Student: How does a nanobody grip a surface that mixes greasy side chains, charged groups and exposed backbone? That is the problem posed by this WYL domain-containing protein from Pirellulaceae.

Target sequence: MNRIKSSQQASSRSHAISRVRQQVSKAMRDPDRWVIRITYRDADGVVTDRRVSPTRWKNDYLFRALCTGRGDHRQFDIRRIESIKLDNAADVLMHEGVIKK

Starting nanobody: QVKLEESGGGLVQAGGSLRLSCAASERAFRFFAYAWFRQAPGAEREFVAVILGMRSRPYYADSVKGRFTISRDNAKVTVYLQMNNLKREDTAVYFCAVIDLFGGSSNLLDNAYWGQGTQVTVSS

In silico complex, binder last:
Amino acid sequence: MNRIKSSQQASSRSHAISRVRQQVSKAMRDPDRWVIRITYRDADGVVTDRRVSPTRWKNDYLFRALCTGRGDHRQFDIRRIESIKLDNAADVLMHEGVIKK
Amino acid sequence: QVKLEESGGGLVQAGGSLRLSCAASERAFRFFAYAWFRQAPGAEREFVAVILGMRSRPYYADSVKGRFTISRDNAKVTVYLQMNNLKREDTAVYFCAVIDLFGGSSNLLDNAYWGQGTQVTVSS
């Protein structure tokens, strides 16, 4: 019983991590089109909600992203991402009232 | 801190051309969205054009599409607006804006960095 539940939980977590990796990589390949909006739990347990632009992978779990308007990069661990959304940058500008026809 | 300075405005006859420039003081220029807005007397400030990156498709208001071209030069930290076939209704103060897409803010225009504006006057 414990091994079956542990295996199902590990498989579910692996699929979630794989999905996050796929979306981070997609944004990284086309940074002029895509940003990601993430909720992220840091090492201190603080949860933040922000848009970031991934720039490179450090390893299978860690990526670096531009996360401030001053060009500062930070490192993120995909295992600490609690939610992720791939946003089209032009759609963000339109929803926020920058682009108008 | 981002500082913006517009230049290139002036008086021009209808059908003429002007090129506006916006020099930015911040090296993080590559990752910001850059826009031009304009404001005629007694009107609200309206969107003209925006560019996100070097390879991104720019976006234009319908009223200027095909006549205006936005571009950027990362080496000079400068954004341009080439305005062709100018019309009397293009008369306005033109403002450069730098829009920060990052962080958690949902009020992009309220938190944008704005220049002081440059006057464009199109005479008949």
């Amino acid at each position: 019983m414990n091994r079956i539940k542990s295996s199902q939980q590990a498989s579910s977590r692996s699929h979630a991590i794989s999905r996050v990796r796929q979306q981070v990589s997609k944004a990284m390949r086309d940074p002029d089109r895509w940003v990601i909006r993430i909720t992220y739990r840091d090492a201190d347990g603080v949860v933040t909600d922000r848009r970031v632009s991934p720039t490179r992978w450090k390893n299978d779990y860690l990526f670096r992203a531009l996360c401030t308007g001053r060009g500062d990069h930070r490192q993120f661990d995909i295992r600490r991402i609690e939610s992720i959304k791939l946003d089209n940058a032009a759609d963000v500008l339109m929803h926020e009232g920058v682009i108008k026809k | 801190q981002v500082k913006l300075e517009e230049s290139g405005g002036g008086l021009v006859q209808a059908g003429g051309s002007l090129r506006l420039s916006c020099a930015a003081s911040e090296r993080a220029f590559r990752f910001f969205a850059y826009a031009w807005f304009r404001q005629a007397p007694g009107a609200e400030r309206e969107f003209v054009a925006v560019i996100l990156g070097m390879r991104s498709r720019p976006y234009y208001a319908d009223s200027v599409k095909g006549r205006f071209t936005i571009s950027r030069d990362n080496a000079k930290v400068t954004v341009y607006l080439q305005m062709n076939n100018l019309k009397r209704e293009d008369t306005a103060v033109y403002f450069c804006a730098v829009i920060d897409l990052f962080g958690g803010s949902s009020n992009l225009l309220d938190n944008a960095y704005w220049g002081q504006g440059t006057q464009v006057t199109v005479s008949s």

Tutor: It has to cover the nonpolar parts without stranding polar groups that would rather face water. Every structure and outcome here is a model's prediction, with no laboratory measurement behind it. Numbering runs sequentially along each chain, not by an antibody scheme, and edits are always to the binder.

Student: What does Ala33Pro + Ser56Gly + Gly103Ala do to the starting design?

Tutor: It ranks far better and becomes the working design. In CDR2, Ser56 only grazes target Asp32, whereas the backbone of Gly56 hydrogen-bonds to it. In CDR3, Ala103 keeps a backbone bond to target Arg51, while CDR1's Pro33 gives up alanine's contact with target Leu93. Proline and alanine may steady the loops, but no single edit can be credited.

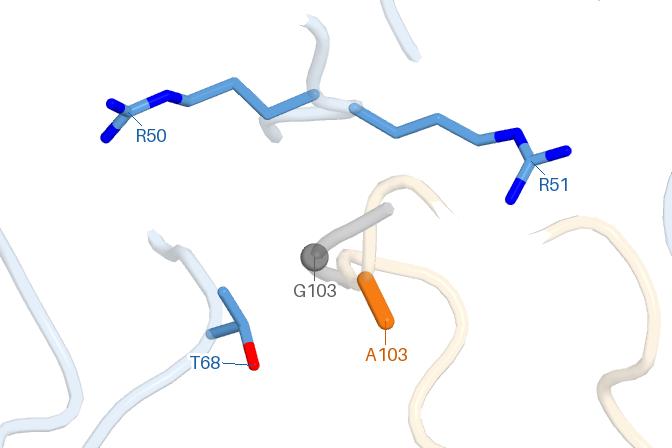
Gly103Ala near target Arg50, Arg51 and Thr68, with the old side chain gray, the new one orange and target residues blue. Only one of the repeated predictions is pictured each time, with dashes for its possible hydrogen bonds; a bond that most other predictions lack is treated as absent in the text.

Student: What about Gly53Asp + Leu109Ile?

Tutor: That variant underperforms in silico. Ile109 touches target Gly97 and Val98 just as leucine does. Asp53 gains a backbone bond to target Asp32 but brings two negative charges together, a plausible cost.

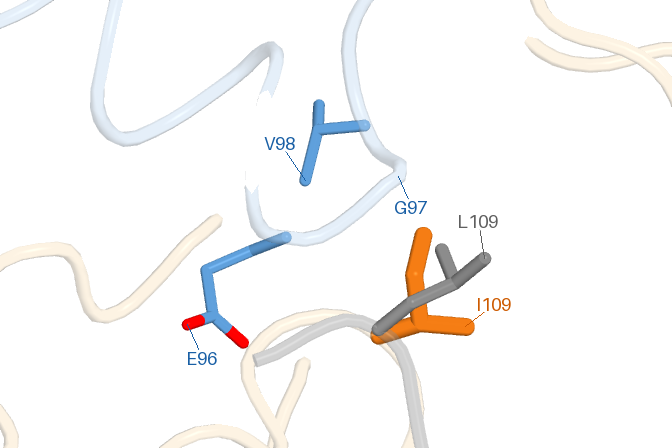
Leu109Ile beside target Glu96, Gly97 and Val98.

Student: And Leu101Tyr + Phe102Gln, both in CDR3?

Tutor: It is far less likely to bind, by the model. Phe102 lies against target Arg51, Val52, Ser53, Leu66, Cys67 and Thr68, while glutamine hardly reaches that patch. Tyr101 keeps target Leu93 but loses Val92 and the backbone bond to Arg51. Both edits seem to loosen the loop's hold.

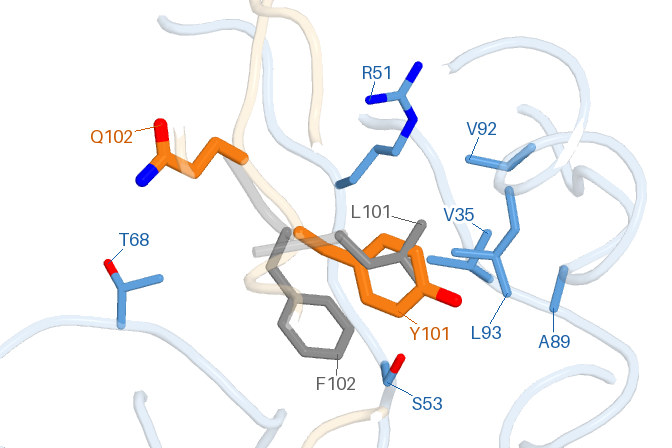
Phe102Gln and Leu101Tyr among target Arg51, Ser53, Thr68, Val92 and Leu93.

Student: How does Val50Phe + Phe102His fare?

Tutor: It ranks worse. His102 covers the same patch as phenylalanine and adds a hydrogen bond to target Ser53. Phe50, in CDR2, trades valine's contact with target Ile99 for Ala90, Leu93 and Met94. Burying a more polar ring may be costly, or the bulk at 50 may disturb the fit.

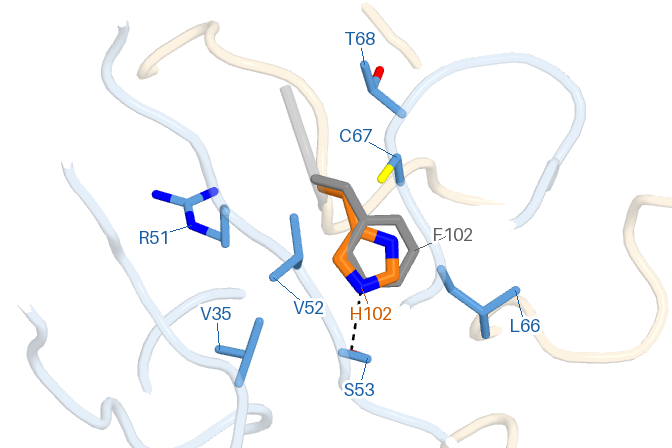
Phe102His against target Arg51, Val52, Ser53, Leu66, Cys67 and Thr68.

Student: What happens with Gly53Trp + Arg57Thr in CDR2?

Tutor: The pair is predicted to boost binding and joins the working design. Where glycine offers almost nothing, Trp53 rests on target Pro31, Asp32, Ser53 and Ala89, and hydrogen-bonds to Asp32 and Ser53. Thr57 gives up arginine's salt bridge to target Asp30, but adds a bond to Asp32 and removes a positive charge near Arg33. Both filling space and easing repulsion could contribute.

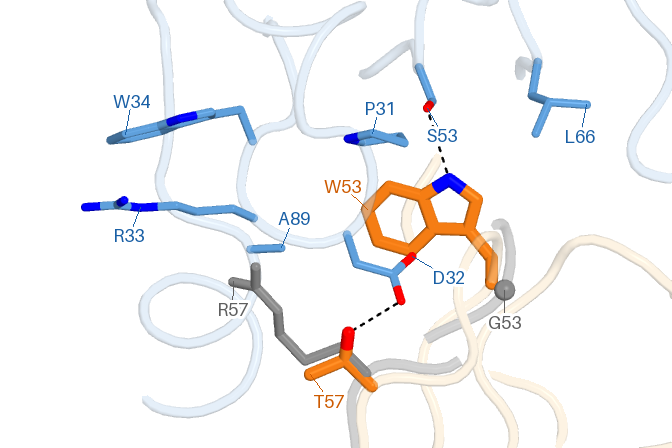
Gly53Trp and Arg57Thr near target Pro31, Asp32, Arg33, Ser53 and Ala89.

Student: What of Tyr34Val + Leu52Met + Gly104Val?

Tutor: This variant outperforms in silico, so it is now the working design. Flexible Met52 extends leucine's contact with target Asp32 to Ala89 and Leu93. Val104 exchanges glycine's backbone bond to target Arg37 for packing against Arg37, Arg50 and Arg51, whose long stems can accept a nonpolar neighbour. Binder position 34 has no steady contact before or after, so any effect there is probably indirect.

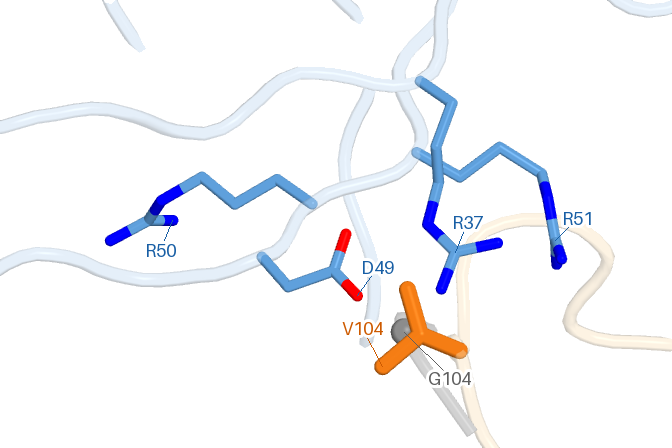
Gly104Val beside target Arg37, Asp49, Arg50 and Arg51.

Student: And Gly56Ala + Phe102Leu + Leu108Phe?

Tutor: Predicted binding diminishes. Ala56 keeps its backbone bond, and Leu102 keeps the ring's partners while adding target Val35. Phe108 spreads onto target Val92, Leu93 and Val98 but loses the backbone bond to Glu96. Binder Trp53 also loses its bond to target Ser53, so the wider contact may come with a poorer fit.

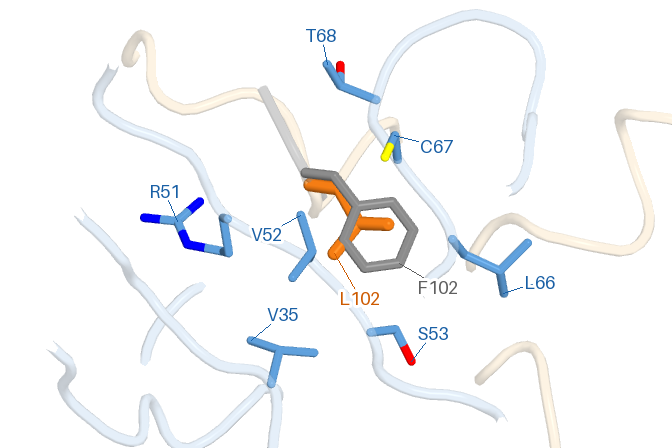
Phe102Leu among target Val35, Arg51, Ser53, Leu66 and Thr68.

Student: What does Ala28Tyr + Phe31Lys do in CDR1?

Tutor: It ranks about the same and is not kept. Tyr28 adds target Gly69 to alanine's contact with Arg70. Lys31 retains target Leu66 but swaps the ring's packing on Asp72 and His73 for hydrogen bonds to the backbone of Cys67, Gly69 and Gly71. This loop seems to accept either chemistry.

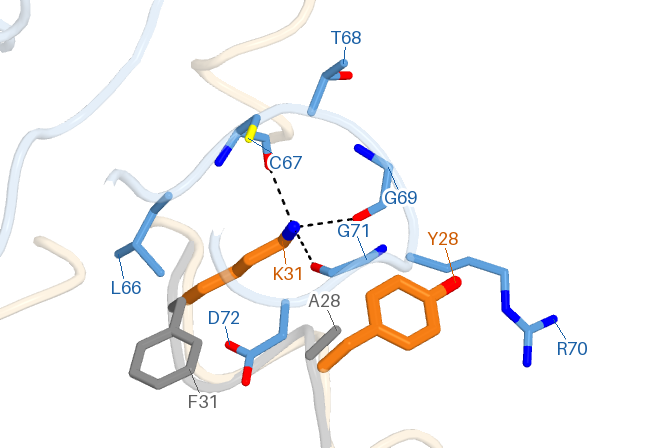
Phe31Lys and Ala28Tyr along the target stretch from Leu66 to Asp72.

Student: How about Phe32Thr + Arg55Asn + Phe102Ile?

Tutor: By the model, it is less likely to bind. Thr32 settles on target Gly69, which phenylalanine only brushes. However, Asn55 loses arginine's hold on target Pro31 and the Arg29 backbone, and Ile102 loses Arg51 and Val52. Binder Trp53 also lets go of target Ser53, so the cost may be shared.

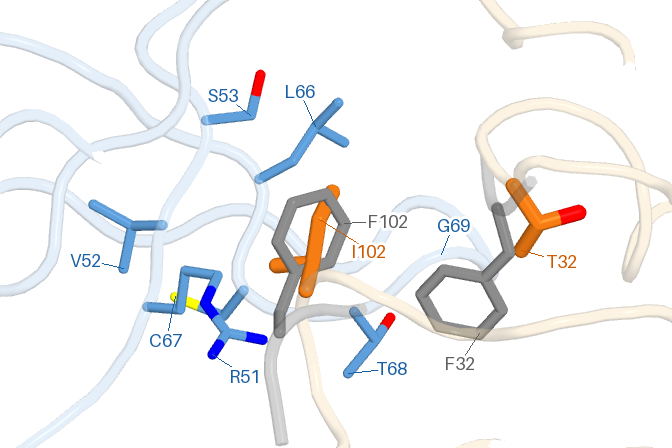
Phe102Ile and Phe32Thr near target Arg51, Ser53, Leu66, Thr68 and Gly69.

Student: And Met52Leu + Trp53Arg + Val104Thr?

Tutor: The ranking is worse. Leu52 no longer reaches target Ala89 or Leu93. Arg53 keeps hydrogen bonds to target Asp32 and Ser53 but loses packing on both, and on Val35 and Ala89. Thr104 keeps valine's partners. I infer that polar bonds don't make up for the lost nonpolar cover.

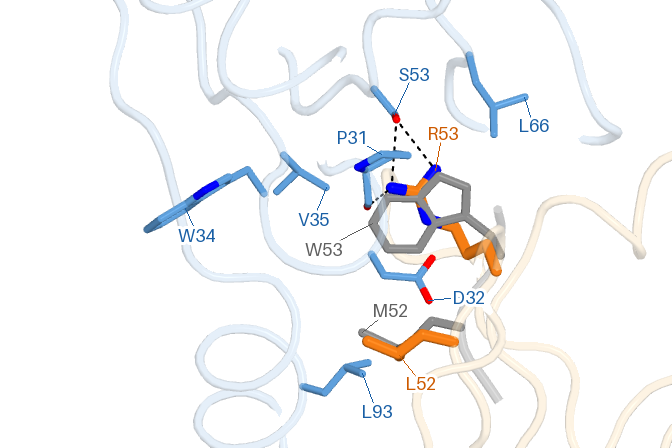
Trp53Arg and Met52Leu near target Pro31, Asp32, Val35, Ser53 and Leu93.

Student: What comes of Arg30Pro + Phe102Ile?

Tutor: It underperforms in silico by a wide margin. Ile102 now holds only target Val52 and Cys67, and binder Trp53 slips off target Pro31 and Asp32. Arg30 merely grazes target Asp72 and proline has no steady contact, though it could reshape CDR1. Both variants with Ile102 lose ground, suggesting a poor match for this patch, but neither isolates it.

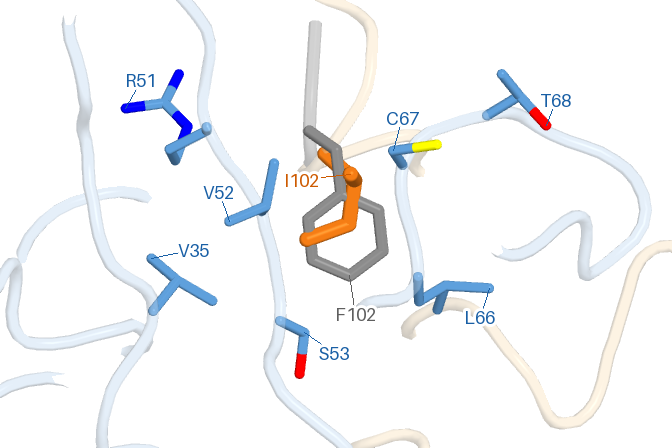
Phe102Ile against target Arg51, Val52, Ser53, Leu66, Cys67 and Thr68.

Student: What about Leu101Val + Ser105Thr + Asn107Gly in CDR3?

Tutor: Predicted binding is essentially unchanged, and the working design stays. Val101 loses target Val92 but keeps Leu93 and the backbone bond to Arg51, which may be enough. Ser105 and Asn107 only skim target Glu96; Thr105 drifts free, while Gly107 bonds to it through the backbone.

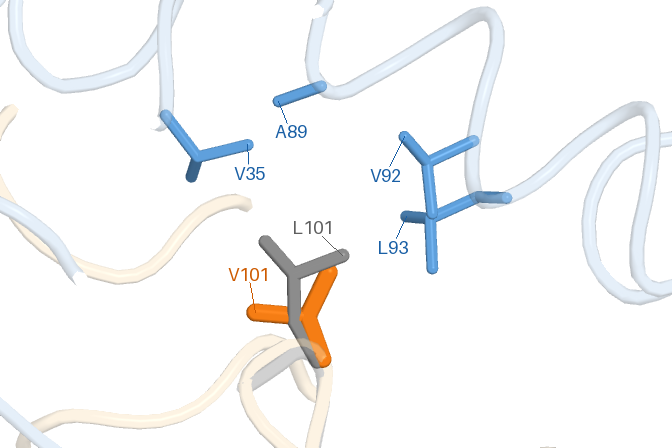
Leu101Val near target Val35, Ala89, Val92 and Leu93.

Student: And Ala103Leu + Tyr113Phe?

Tutor: The ranking holds level, so neither is adopted. Leu103 keeps alanine's backbone bond to target Arg51, which needs no particular side chain. Either ring at binder position 113 just brushes target Arg70. Binder Leu101 loses target Val92 and Leu93 without apparent cost.

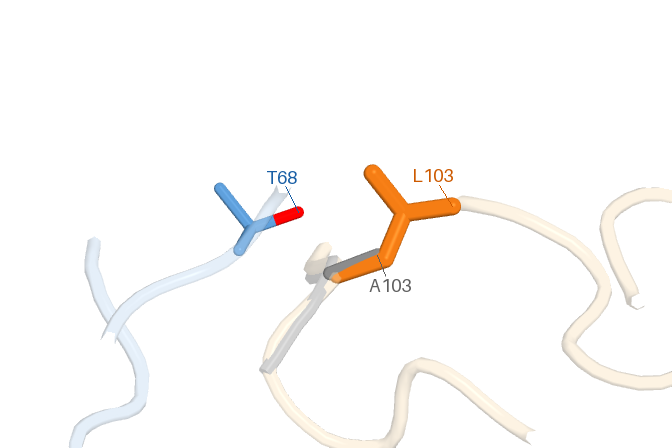
Ala103Leu beside target Thr68.

Student: What does Phe32Trp + Ile99Tyr + Leu108Arg do?

Tutor: It is predicted to diminish binding sharply. Trp32 gains packing on target Gly69, and Tyr99 adds target Leu93 to isoleucine's Val98 contact. Arg108 loses leucine's packing and backbone bond at target Glu96, despite the opposite charges. Binder Phe47 also loses target Val98 and Lys100, and binder Val50 loses target Ile99, suggesting that the target's tail is dislodged.

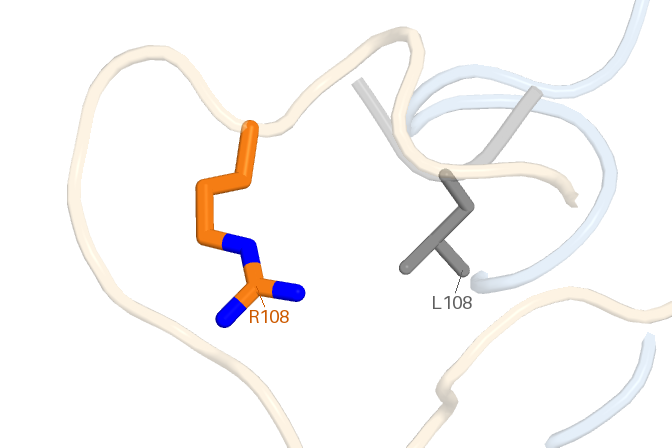
Leu108Arg, with the old binder laid onto the new pose and no target residue close enough to be drawn.

Student: How does Thr57Val + Phe102Lys compare?

Tutor: It ranks far worse. Val57 lacks the hydroxyl and loses threonine's side-chain bond to target Asp32. Lys102 loses target Val52 and Thr68 and brings a positive charge near Arg51, which is probably unfavorable. Binder Trp53 also loses target Val35, Ala89 and its bond to Ser53.

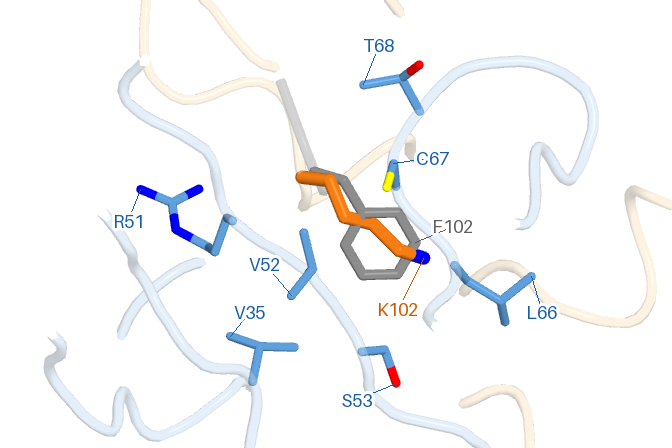
Phe102Lys among target Arg51, Val52, Ser53, Leu66, Cys67 and Thr68.

Student: And Phe31Asn + Leu101Ile + Phe102Tyr?

Tutor: It performs about the same in silico and is not kept. Tyr102 preserves all of phenylalanine's partners, as a similar ring might. Ile101 trades target Val92 for Ala89, while Asn31 trades target Asp72 and His73 for a bond to the Gly71 backbone. Binder Trp53 loses its bond to target Ser53 here too, so that loss alone cannot explain the other setbacks.

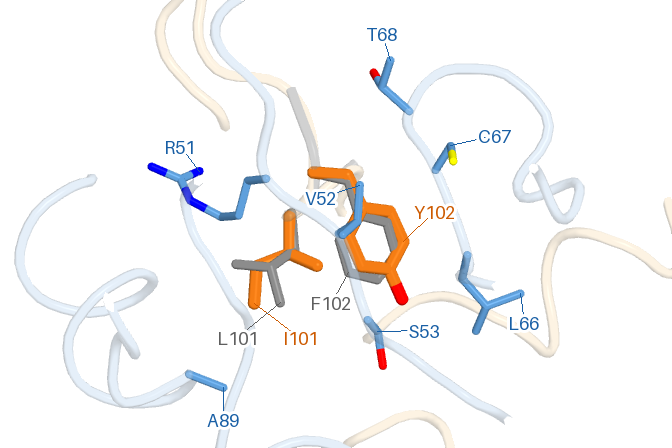
Phe102Tyr and Leu101Ile near target Arg51, Ser53, Leu66, Thr68 and Ala89.

Student: Which design is best overall?

Tutor: The one carrying Ala33Pro + Tyr34Val + Leu52Met + Gly53Trp + Ser56Gly + Arg57Thr + Gly103Ala + Gly104Val. It ranks far better than the start, and its predicted interface is confident.

Its sequence: QVKLEESGGGLVQAGGSLRLSCAASERAFRFFPVAWFRQAPGAEREFVAVIMWMRGTPYYADSVKGRFTISRDNAKVTVYLQMNNLKREDTAVYFCAVIDLFAVSSNLLDNAYWGQGTQVTVSS

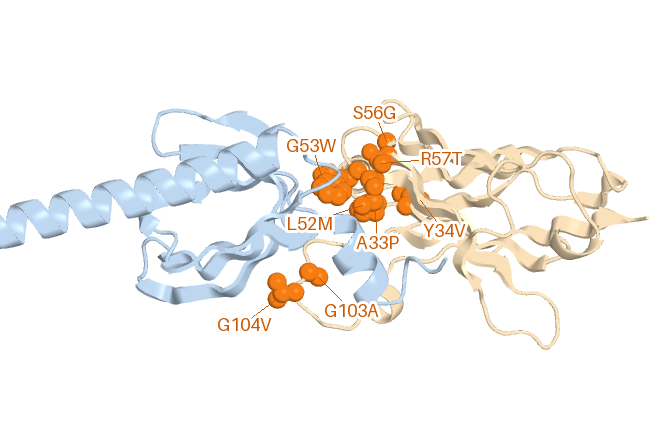
The whole final complex, with the target pale blue, the binder pale orange and side chains that differ from the start as orange spheres.

Student: So what does this target want from a binder?

Tutor: The edits come in groups, so these preferences are inferences. The predictions favor phenylalanine, or perhaps tyrosine, at binder position 102, against target Arg51 to Ser53 and Leu66 to Thr68. They favor Trp53 and Met52 covering the surface between target Pro31 and Leu93, with CDR2 backbone and the Thr57 hydroxyl bonding to target Asp32.

In CDR3, they favor an aliphatic residue at 101, backbone bonds from 101 and 103 to target Arg51, and Val104 against the target's arginines. Binder Phe37, Phe47, Val50, Tyr59, Ile99, Leu108 and Leu109 hold the target's tail from Glu96 to Lys100, and appear best left alone. Binder positions 28, 31, 103, 105, 107 and 113 look more forgiving.

The predictions argue against charge at binder position 53, aliphatic or strongly polar replacements at 102, and extra bulk that disturbs the tail.